# A minibinder for Pseudomonas DNA polymerase III subunit beta

The starting design is a 93-residue minibinder that rests its second and third helices against DNA polymerase III subunit beta from Pseudomonas.

Target sequence, possibly a single domain: MKPSDAIRGKEGAIKRLVESYGFVSPQLFGSTVRGDDQEGSDLDILATIPSSKTGTISLFDIADLEDELQVLIGVPVDFNIGNNMPEHFWQEIESKMIEL

Starting design: SKKRAERKILDIFKALFDYFKNDPGIRKILKKIMNQIMAGGTLEDMLEMATIYKNRVIQDKNSGAMAPADANVIINSLQEIINILKAEIKAEQ

Structure prediction before any mutation:
Amino acid sequence: MKPSDAIRGKEGAIKRLVESYGFVSPQLFGSTVRGDDQEGSDLDILATIPSSKTGTISLFDIADLEDELQVLIGVPVDFNIGNNMPEHFWQEIESKMIEL
Amino acid sequence: SKKRAERKILDIFKALFDYFKNDPGIRKILKKIMNQIMAGGTLEDMLEMATIYKNRVIQDKNSGAMAPADANVIINSLQEIINILKAEIKAEQ
């Protein structure tokens, strides 16, 4: 099942799960947003750590969130933290994101 | 070449997975880091991702989320990966 099909009807649940870990502004990007995703594609999600939560969310938390998202959605998830991404990353994807 | 750098990087991850064979939490983190680095379309993309994750491991070490001994092994390996990528980028200039 491709990510774009797998997320249909689950957008609210995805948003709530991501926010339950302390993230804000979860967004989709990548092939799912462009409409060229295929079976086996990862679902690309990005969210922000608010300043009040800086230093409280670990790589272990992110791994747990990715596992929970995969169970919820049924496809592999690649979760990204926007706070530390380089400017080059933002230039490549910023106009091609969908906020959840 | 990018393929040569990728081979060396995968060898480093193989050693990391062997070292942490009994730590499923760290193995999940290593899998994410490896996949993020290897997804880079260019050597420069791979270098940016390796640097980002090195900084994340440092943050988890400093916050106490990851044991310093475990974090240091990962940090040292990511620095080796960074050095490989920098050298390969220079060789292609």

All structures and outcomes here are computed predictions, not laboratory measurements.

Binder helix 2 lays Ile26 and Ile29 on the target's hydrophobic Leu59–Phe60 patch, while its Lys28 and Lys32 form salt bridges with nearby target acids. Helix 3 surrounds target Leu59 with its own Tyr53, Arg56 and Asp60, and its Glu48 reaches target Pro86. Every swap is made in the binder, and each trial builds on and is compared with the running best, initially this design.

## Helix 3 and the target loops

What happens when Ile52→Val and Arg56→Ala are made together?

The modelled interaction stays about the same. Val52 sits against target Asn84, which isoleucine only grazes. Ala56 keeps arginine's contact with target Leu59 but gives up its hydrogen bond to the backbone of target Ile57. The effects of the two swaps cannot be separated, and the pair is not kept.

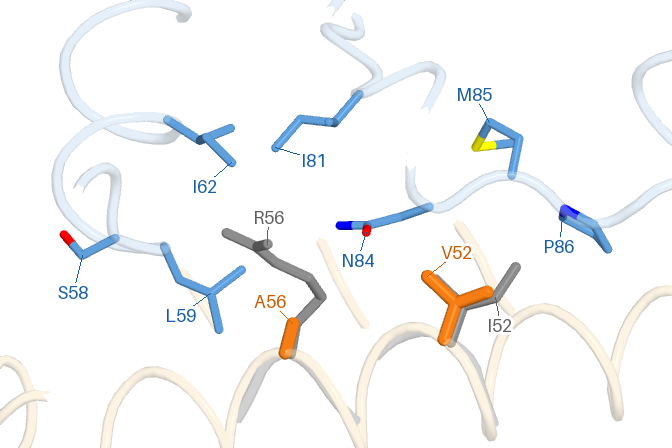
Ile52→Val and Arg56→Ala near target Leu59, Ile81 and Asn84, with old side chains gray, new ones orange and target residues blue. Each close-up shows one of several predicted models, with close polar atoms joined by dashes; the text goes by what most predictions agree on, which may be fewer bonds.

How does Glu48→Asp fare alongside Arg56→Leu?

There is little change in the modelled interaction, so the starting design stays. The shorter Asp48 still meets target Pro86 and adds a hydrogen bond to target His88. Leu56 lies against target Leu59, but its hydrocarbon side chain cannot bond to the Ile57 backbone.

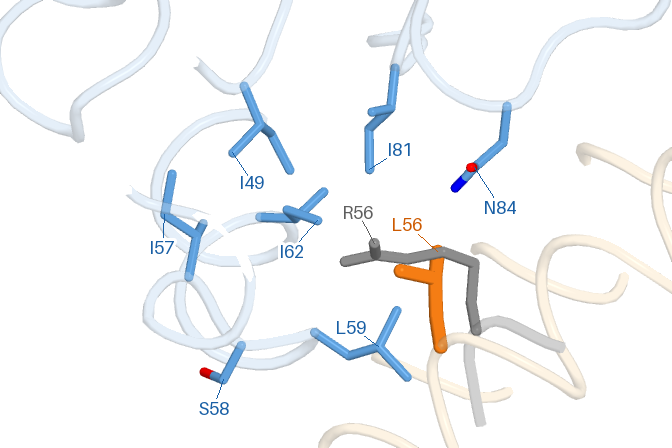
Arg56→Leu among target Ile57, Leu59 and Ile81.

What does reversing a charge with Arg56→Asp do?

The modelled interaction holds roughly steady, and the swap is set aside. Aspartate also touches target Leu59 without the bond to target Ile57, which suggests that neither that bond nor the positive charge is essential.

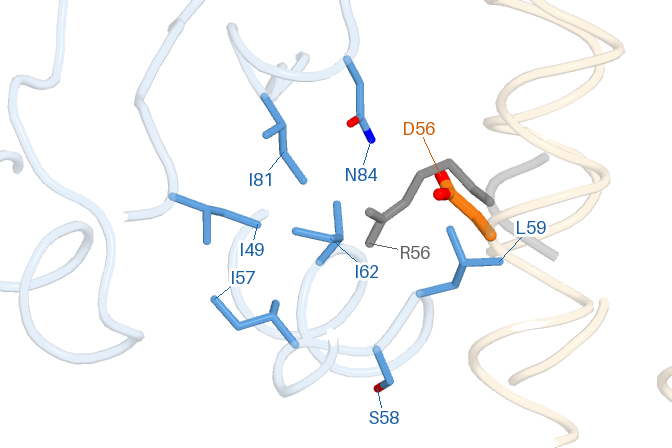
Arg56→Asp beside target Ile57, Ser58 and Leu59.

What comes of Ile52→Met?

It leaves the modelled interaction much as it was. Flexible methionine settles against target Asn84 more fully than isoleucine, and binder Gln36 picks up a hydrogen bond to target Asn80. These extra contacts bring no evident benefit, and Ile52 stays.

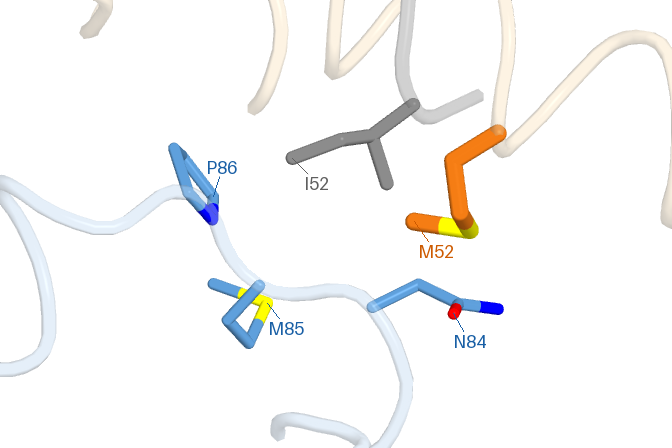
Ile52→Met facing target Asn84, Met85 and Pro86.

How does the design respond to Glu48→His?

The modelled interaction gets stronger, making this the running best. Like glutamate, histidine rests on target Pro86, but it also hydrogen-bonds to the backbone of target Asn84. Binder Asp45 joins it against that proline, and binder Gln36 bonds to target Asn80. A ring that can both cover proline and bond to exposed backbone plausibly suits this site.

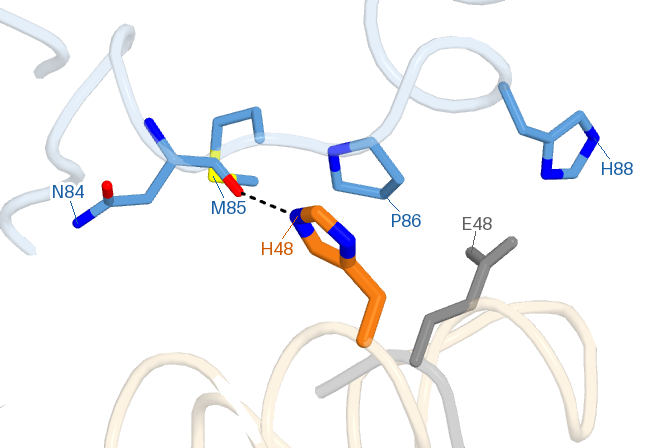
Glu48→His beside target Asn84, Pro86 and His88.

## The target strand and the area around target Leu59

What is the effect of Gly25→Phe with Gln36→Tyr on helix 2?

Together they make the modelled interaction weaker, and both are dropped. Phe25 leans on target Phe60, which glycine hardly reaches. Tyr36 keeps the hydrogen bond to target Asn80, trades the one to target Asp78 for the Phe79 backbone, and touches target Met85. Binder Lys28 loses its packing against target Asp67, but the contacts do not clearly explain the decline.

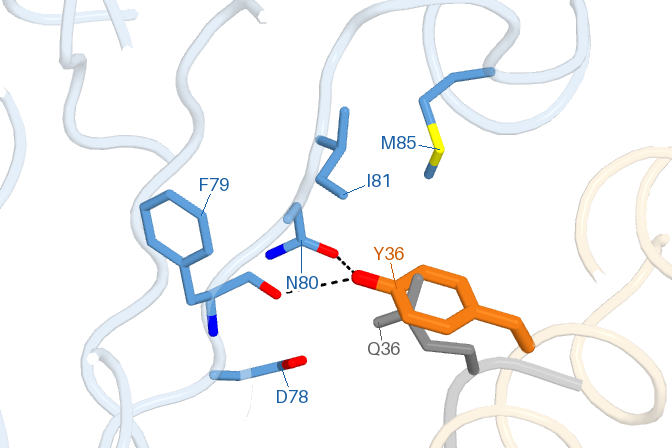
Gln36→Tyr against target Asp78, Phe79, Asn80 and Met85.

What follows from Asp60→Asn on helix 3?

The modelled interaction gets weaker, so Asp60 remains. Asparagine preserves both the contact with target Ser58 and the hydrogen bond to the backbone of target Leu59. The difference may lie in charge, since a carboxylate generally accepts a stronger hydrogen bond from a backbone NH than a neutral amide does.

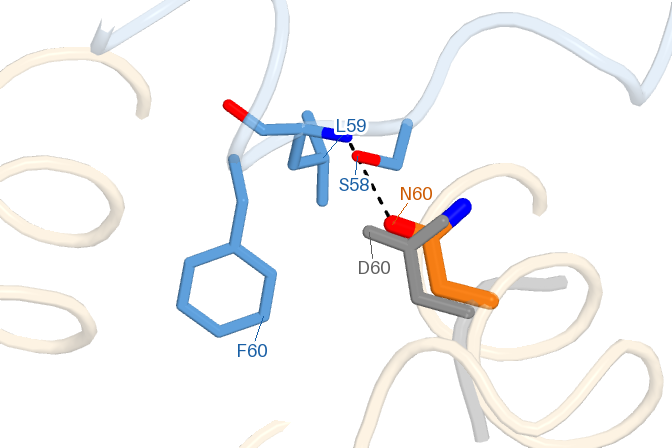
Asp60→Asn next to target Ser58, Leu59 and Phe60.

With binder His48 in place, what does Arg56→Glu do?

The modelled interaction is essentially unchanged, and the swap is not retained. In this running best, arginine only lies against target Leu59, with no bond to target Ile57. Glutamate can probably supply the same contact through its carbon stem.

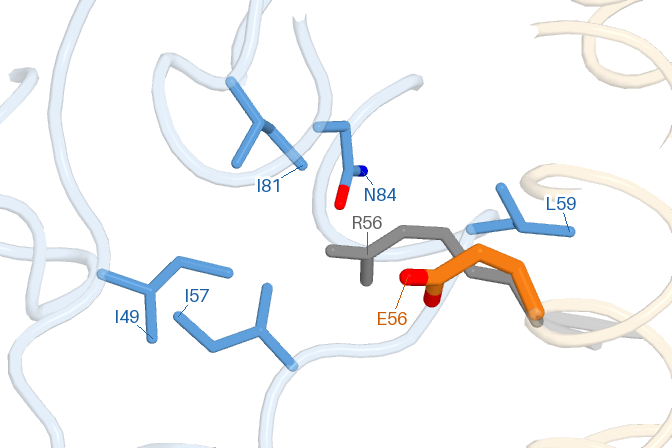
Arg56→Glu near target Ile57, Leu59 and Ile81.

How does Ile52→His turn out?

The result is a weaker modelled interaction, and Ile52 is kept. Histidine stays against target Asn84 and even adds a hydrogen bond to it. Since valine and methionine are tolerated in earlier trials, this position may prefer a nonpolar group, with the new bond failing to repay the cost of stripping water from histidine.

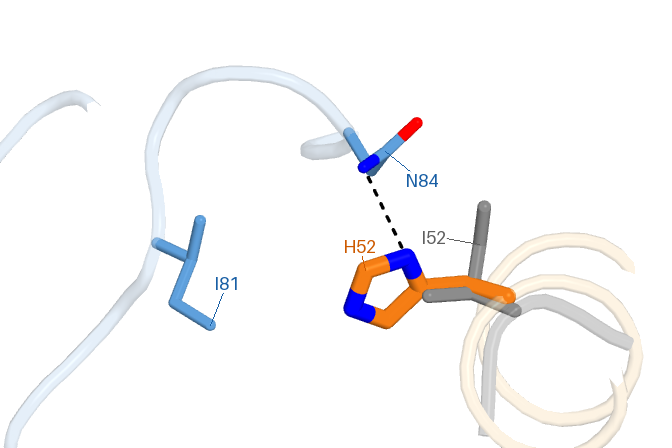
Ile52→His beside target Ile81 and Asn84.

## Around the binder loop and target Phe60

What happens with Gln59→Thr in helix 3 plus Ala65→Trp in the following loop?

The pair weakens the modelled interaction and is left behind. Alanine scarcely meets the target, whereas Trp65 covers target Thr56 and Ser58 and bonds to the backbone of target Gly55. However, the shorter Thr59 loses most of glutamine's contact with that glycine, and binder Asp45 leaves target Pro86. Either swap could be responsible.

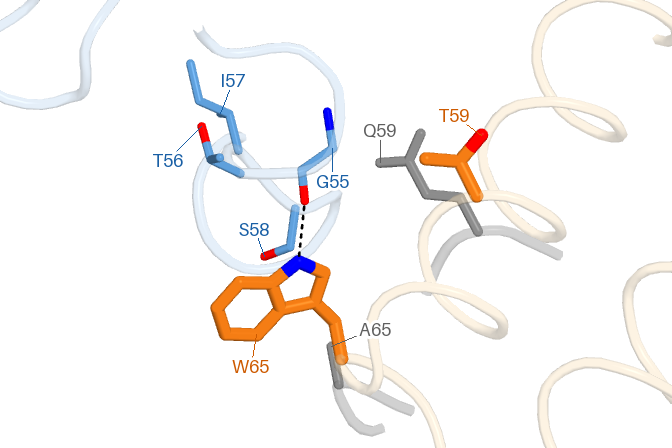
Gln59→Thr and Ala65→Trp along target Gly55, Thr56, Ile57 and Ser58.

What does Ile26→Arg do on helix 2?

The modelled interaction remains about level, and Ile26 stays. Both side chains contact target Phe60. Arginine's long stem presumably stands in for isoleucine while its charged tip stays in water.

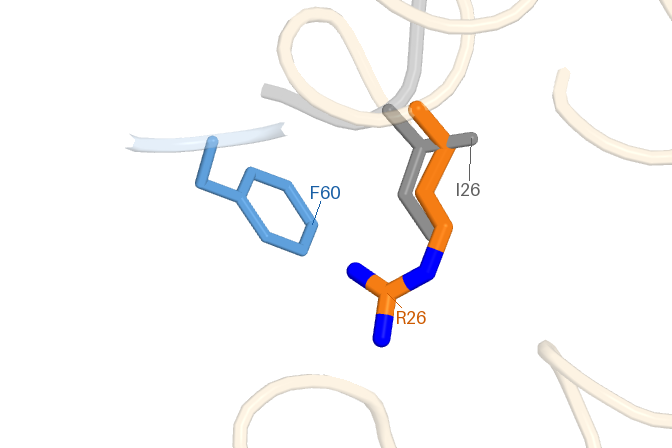
Ile26→Arg against target Phe60.

## The binding face of helix 3

How does Arg56→Ala fare on its own?

It strengthens the modelled interaction, and Ala56 joins His48 in the running best. Alanine still touches target Leu59, and binder Gln59 gains a hydrogen bond to the backbone of target Ile57. A very small side chain may leave room for that bond. The first trial shows no such gain, but it has Val52 and Glu48, so the surrounding binder residues appear to matter.

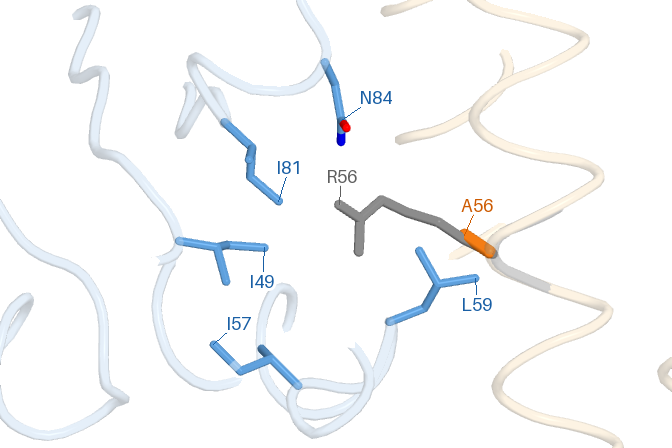
Arg56→Ala among target Ile57, Leu59 and Ile81.

What results from Tyr53→Ile?

The modelled interaction gets much weaker, and the swap is discarded. Tyrosine presses against target Leu59, while isoleucine finds no lasting contact. The hydrogen bonds from binder Gln36 to target Asn80 and from binder Gln59 to target Ile57 also disappear. Hydrophobicity alone seems insufficient without the ring's reach.

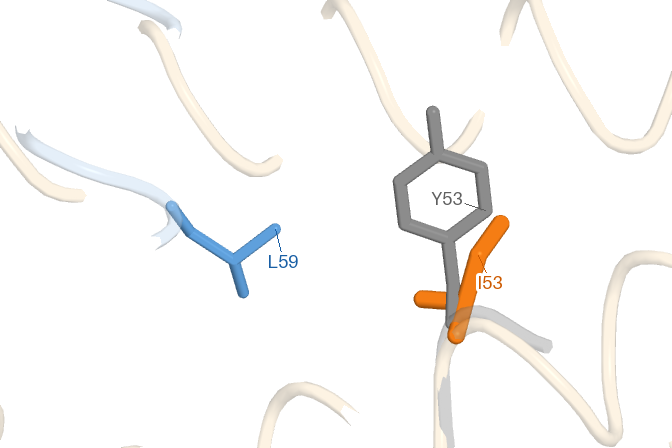
Tyr53→Ile opposite target Leu59.

What about His48→Val combined with Ala56→Tyr?

This combination gives a weaker modelled interaction and is not carried forward. Val48 stays on target Pro86, but its side chain cannot bond to the Asn84 backbone. Tyr56 extends from target Leu59 to Ile81 and Asn84, hydrogen-bonding to the latter, while binder Gln59 loses its bond to target Ile57. The lost backbone bonds may outweigh the added contacts, though neither swap is tested alone.

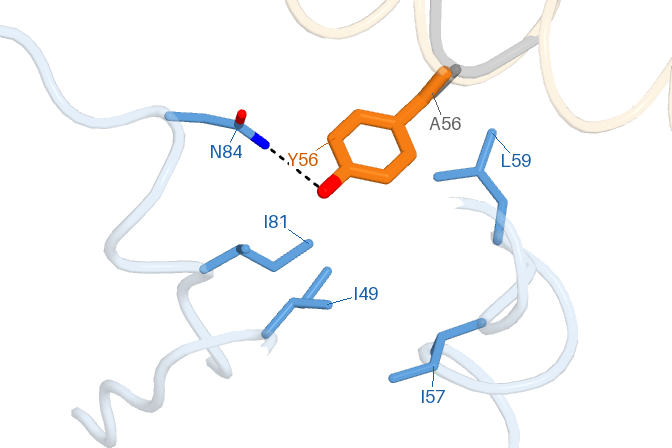
Ala56→Tyr near target Leu59, Ile81 and Asn84.

Where does Asp60→Ser lead?

To a far weaker modelled interaction, so Asp60 stays. The binder no longer has a reliably predicted placement, leaving no new contacts to interpret. Serine lacks aspartate's charge and some of its length, so this trial and the asparagine one suggest that both matter at the backbone of target Leu59.

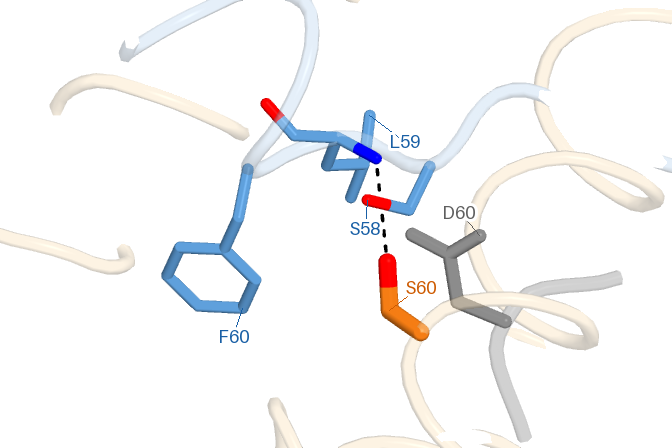
Asp60→Ser with target Ser58, Leu59 and Phe60.

How do His48→Tyr and Gln59→Thr act together?

The modelled interaction weakens sharply, and neither is kept. Tyr48 only brushes target Thr54, Asn83 and Asn84, giving up histidine's backbone bond and its contact with target Pro86. Thr59 just skims target Gly55 and lacks glutamine's bond to target Ile57. Helix 3 seems to loosen at both sites, with each swap's share unknown.

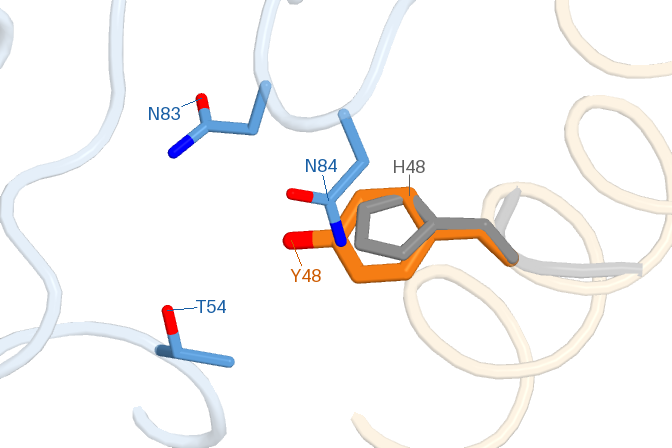
His48→Tyr near target Thr54, Asn83 and Asn84, with the old binder laid onto the new pose.

## Helix 2 and the target helix

What do Ile29→Val and Lys32→Tyr do as a pair?

The modelled interaction gets stronger, and both enter the running best. Val29 keeps isoleucine's contacts with target Leu59 and Phe60. Tyr32 gives up lysine's salt bridges to target Glu66 and Asp78, but still lies against Glu66, retains the bond to the target Phe79 backbone and adds contact with target Ile62.

Elsewhere, binder Gln36 bonds to that same backbone, binder Tyr53 bonds to target Asn84 and binder Val57 meets target Leu59, although binder Gln59 loses its backbone bond. A closer overall fit may outweigh the lost salt bridges, but the credit belongs to the pair.

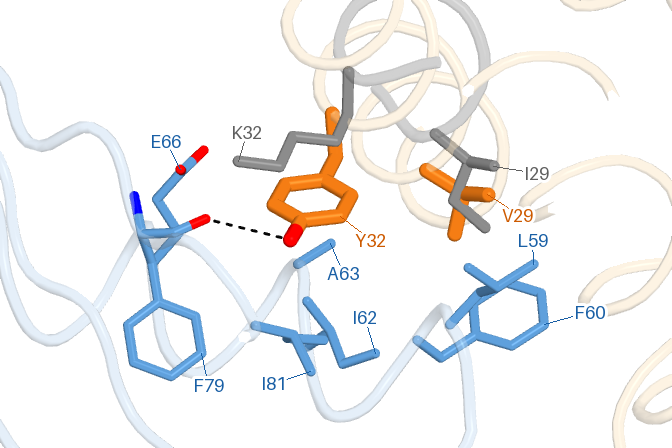
Ile29→Val and Lys32→Tyr against target Leu59, Phe60, Ile62, Glu66 and Phe79.

## The whole interface

The best design overall carries Ile29→Val, Lys32→Tyr, Glu48→His and Arg56→Ala. Its modelled interaction is much stronger than the starting design's, and its interface is predicted with confidence.

Final design: SKKRAERKILDIFKALFDYFKNDPGIRKVLKYIMNQIMAGGTLEDMLHMATIYKNAVIQDKNSGAMAPADANVIINSLQEIINILKAEIKAEQ

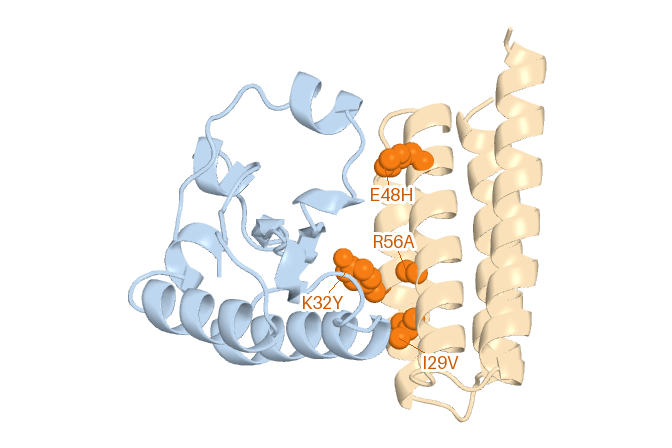
The final complex, with the target pale blue, the binder pale orange and side chains that differ from the start as orange spheres.

The predictions favor nonpolar cover over target Leu59 and Phe60, supplied by binder Ile26, Val29, Tyr53, Ala56, Val57 and Met66. Within the binder, they favor a long aromatic side chain at 53, a nonpolar one at 52 and, alongside His48, a small one at the fairly tolerant position 56.

Around that patch, they favor side chains that both pack and hydrogen-bond to target backbone: binder Asp60 at target Leu59, binder His48 at target Asn84, and binder Tyr32, tested only with Val29, at target Phe79. They argue against neutralizing or shortening binder Asp60, replacing Tyr53 with a shorter aliphatic residue, putting histidine at 52, or adding bulky rings simply because they touch more of the target.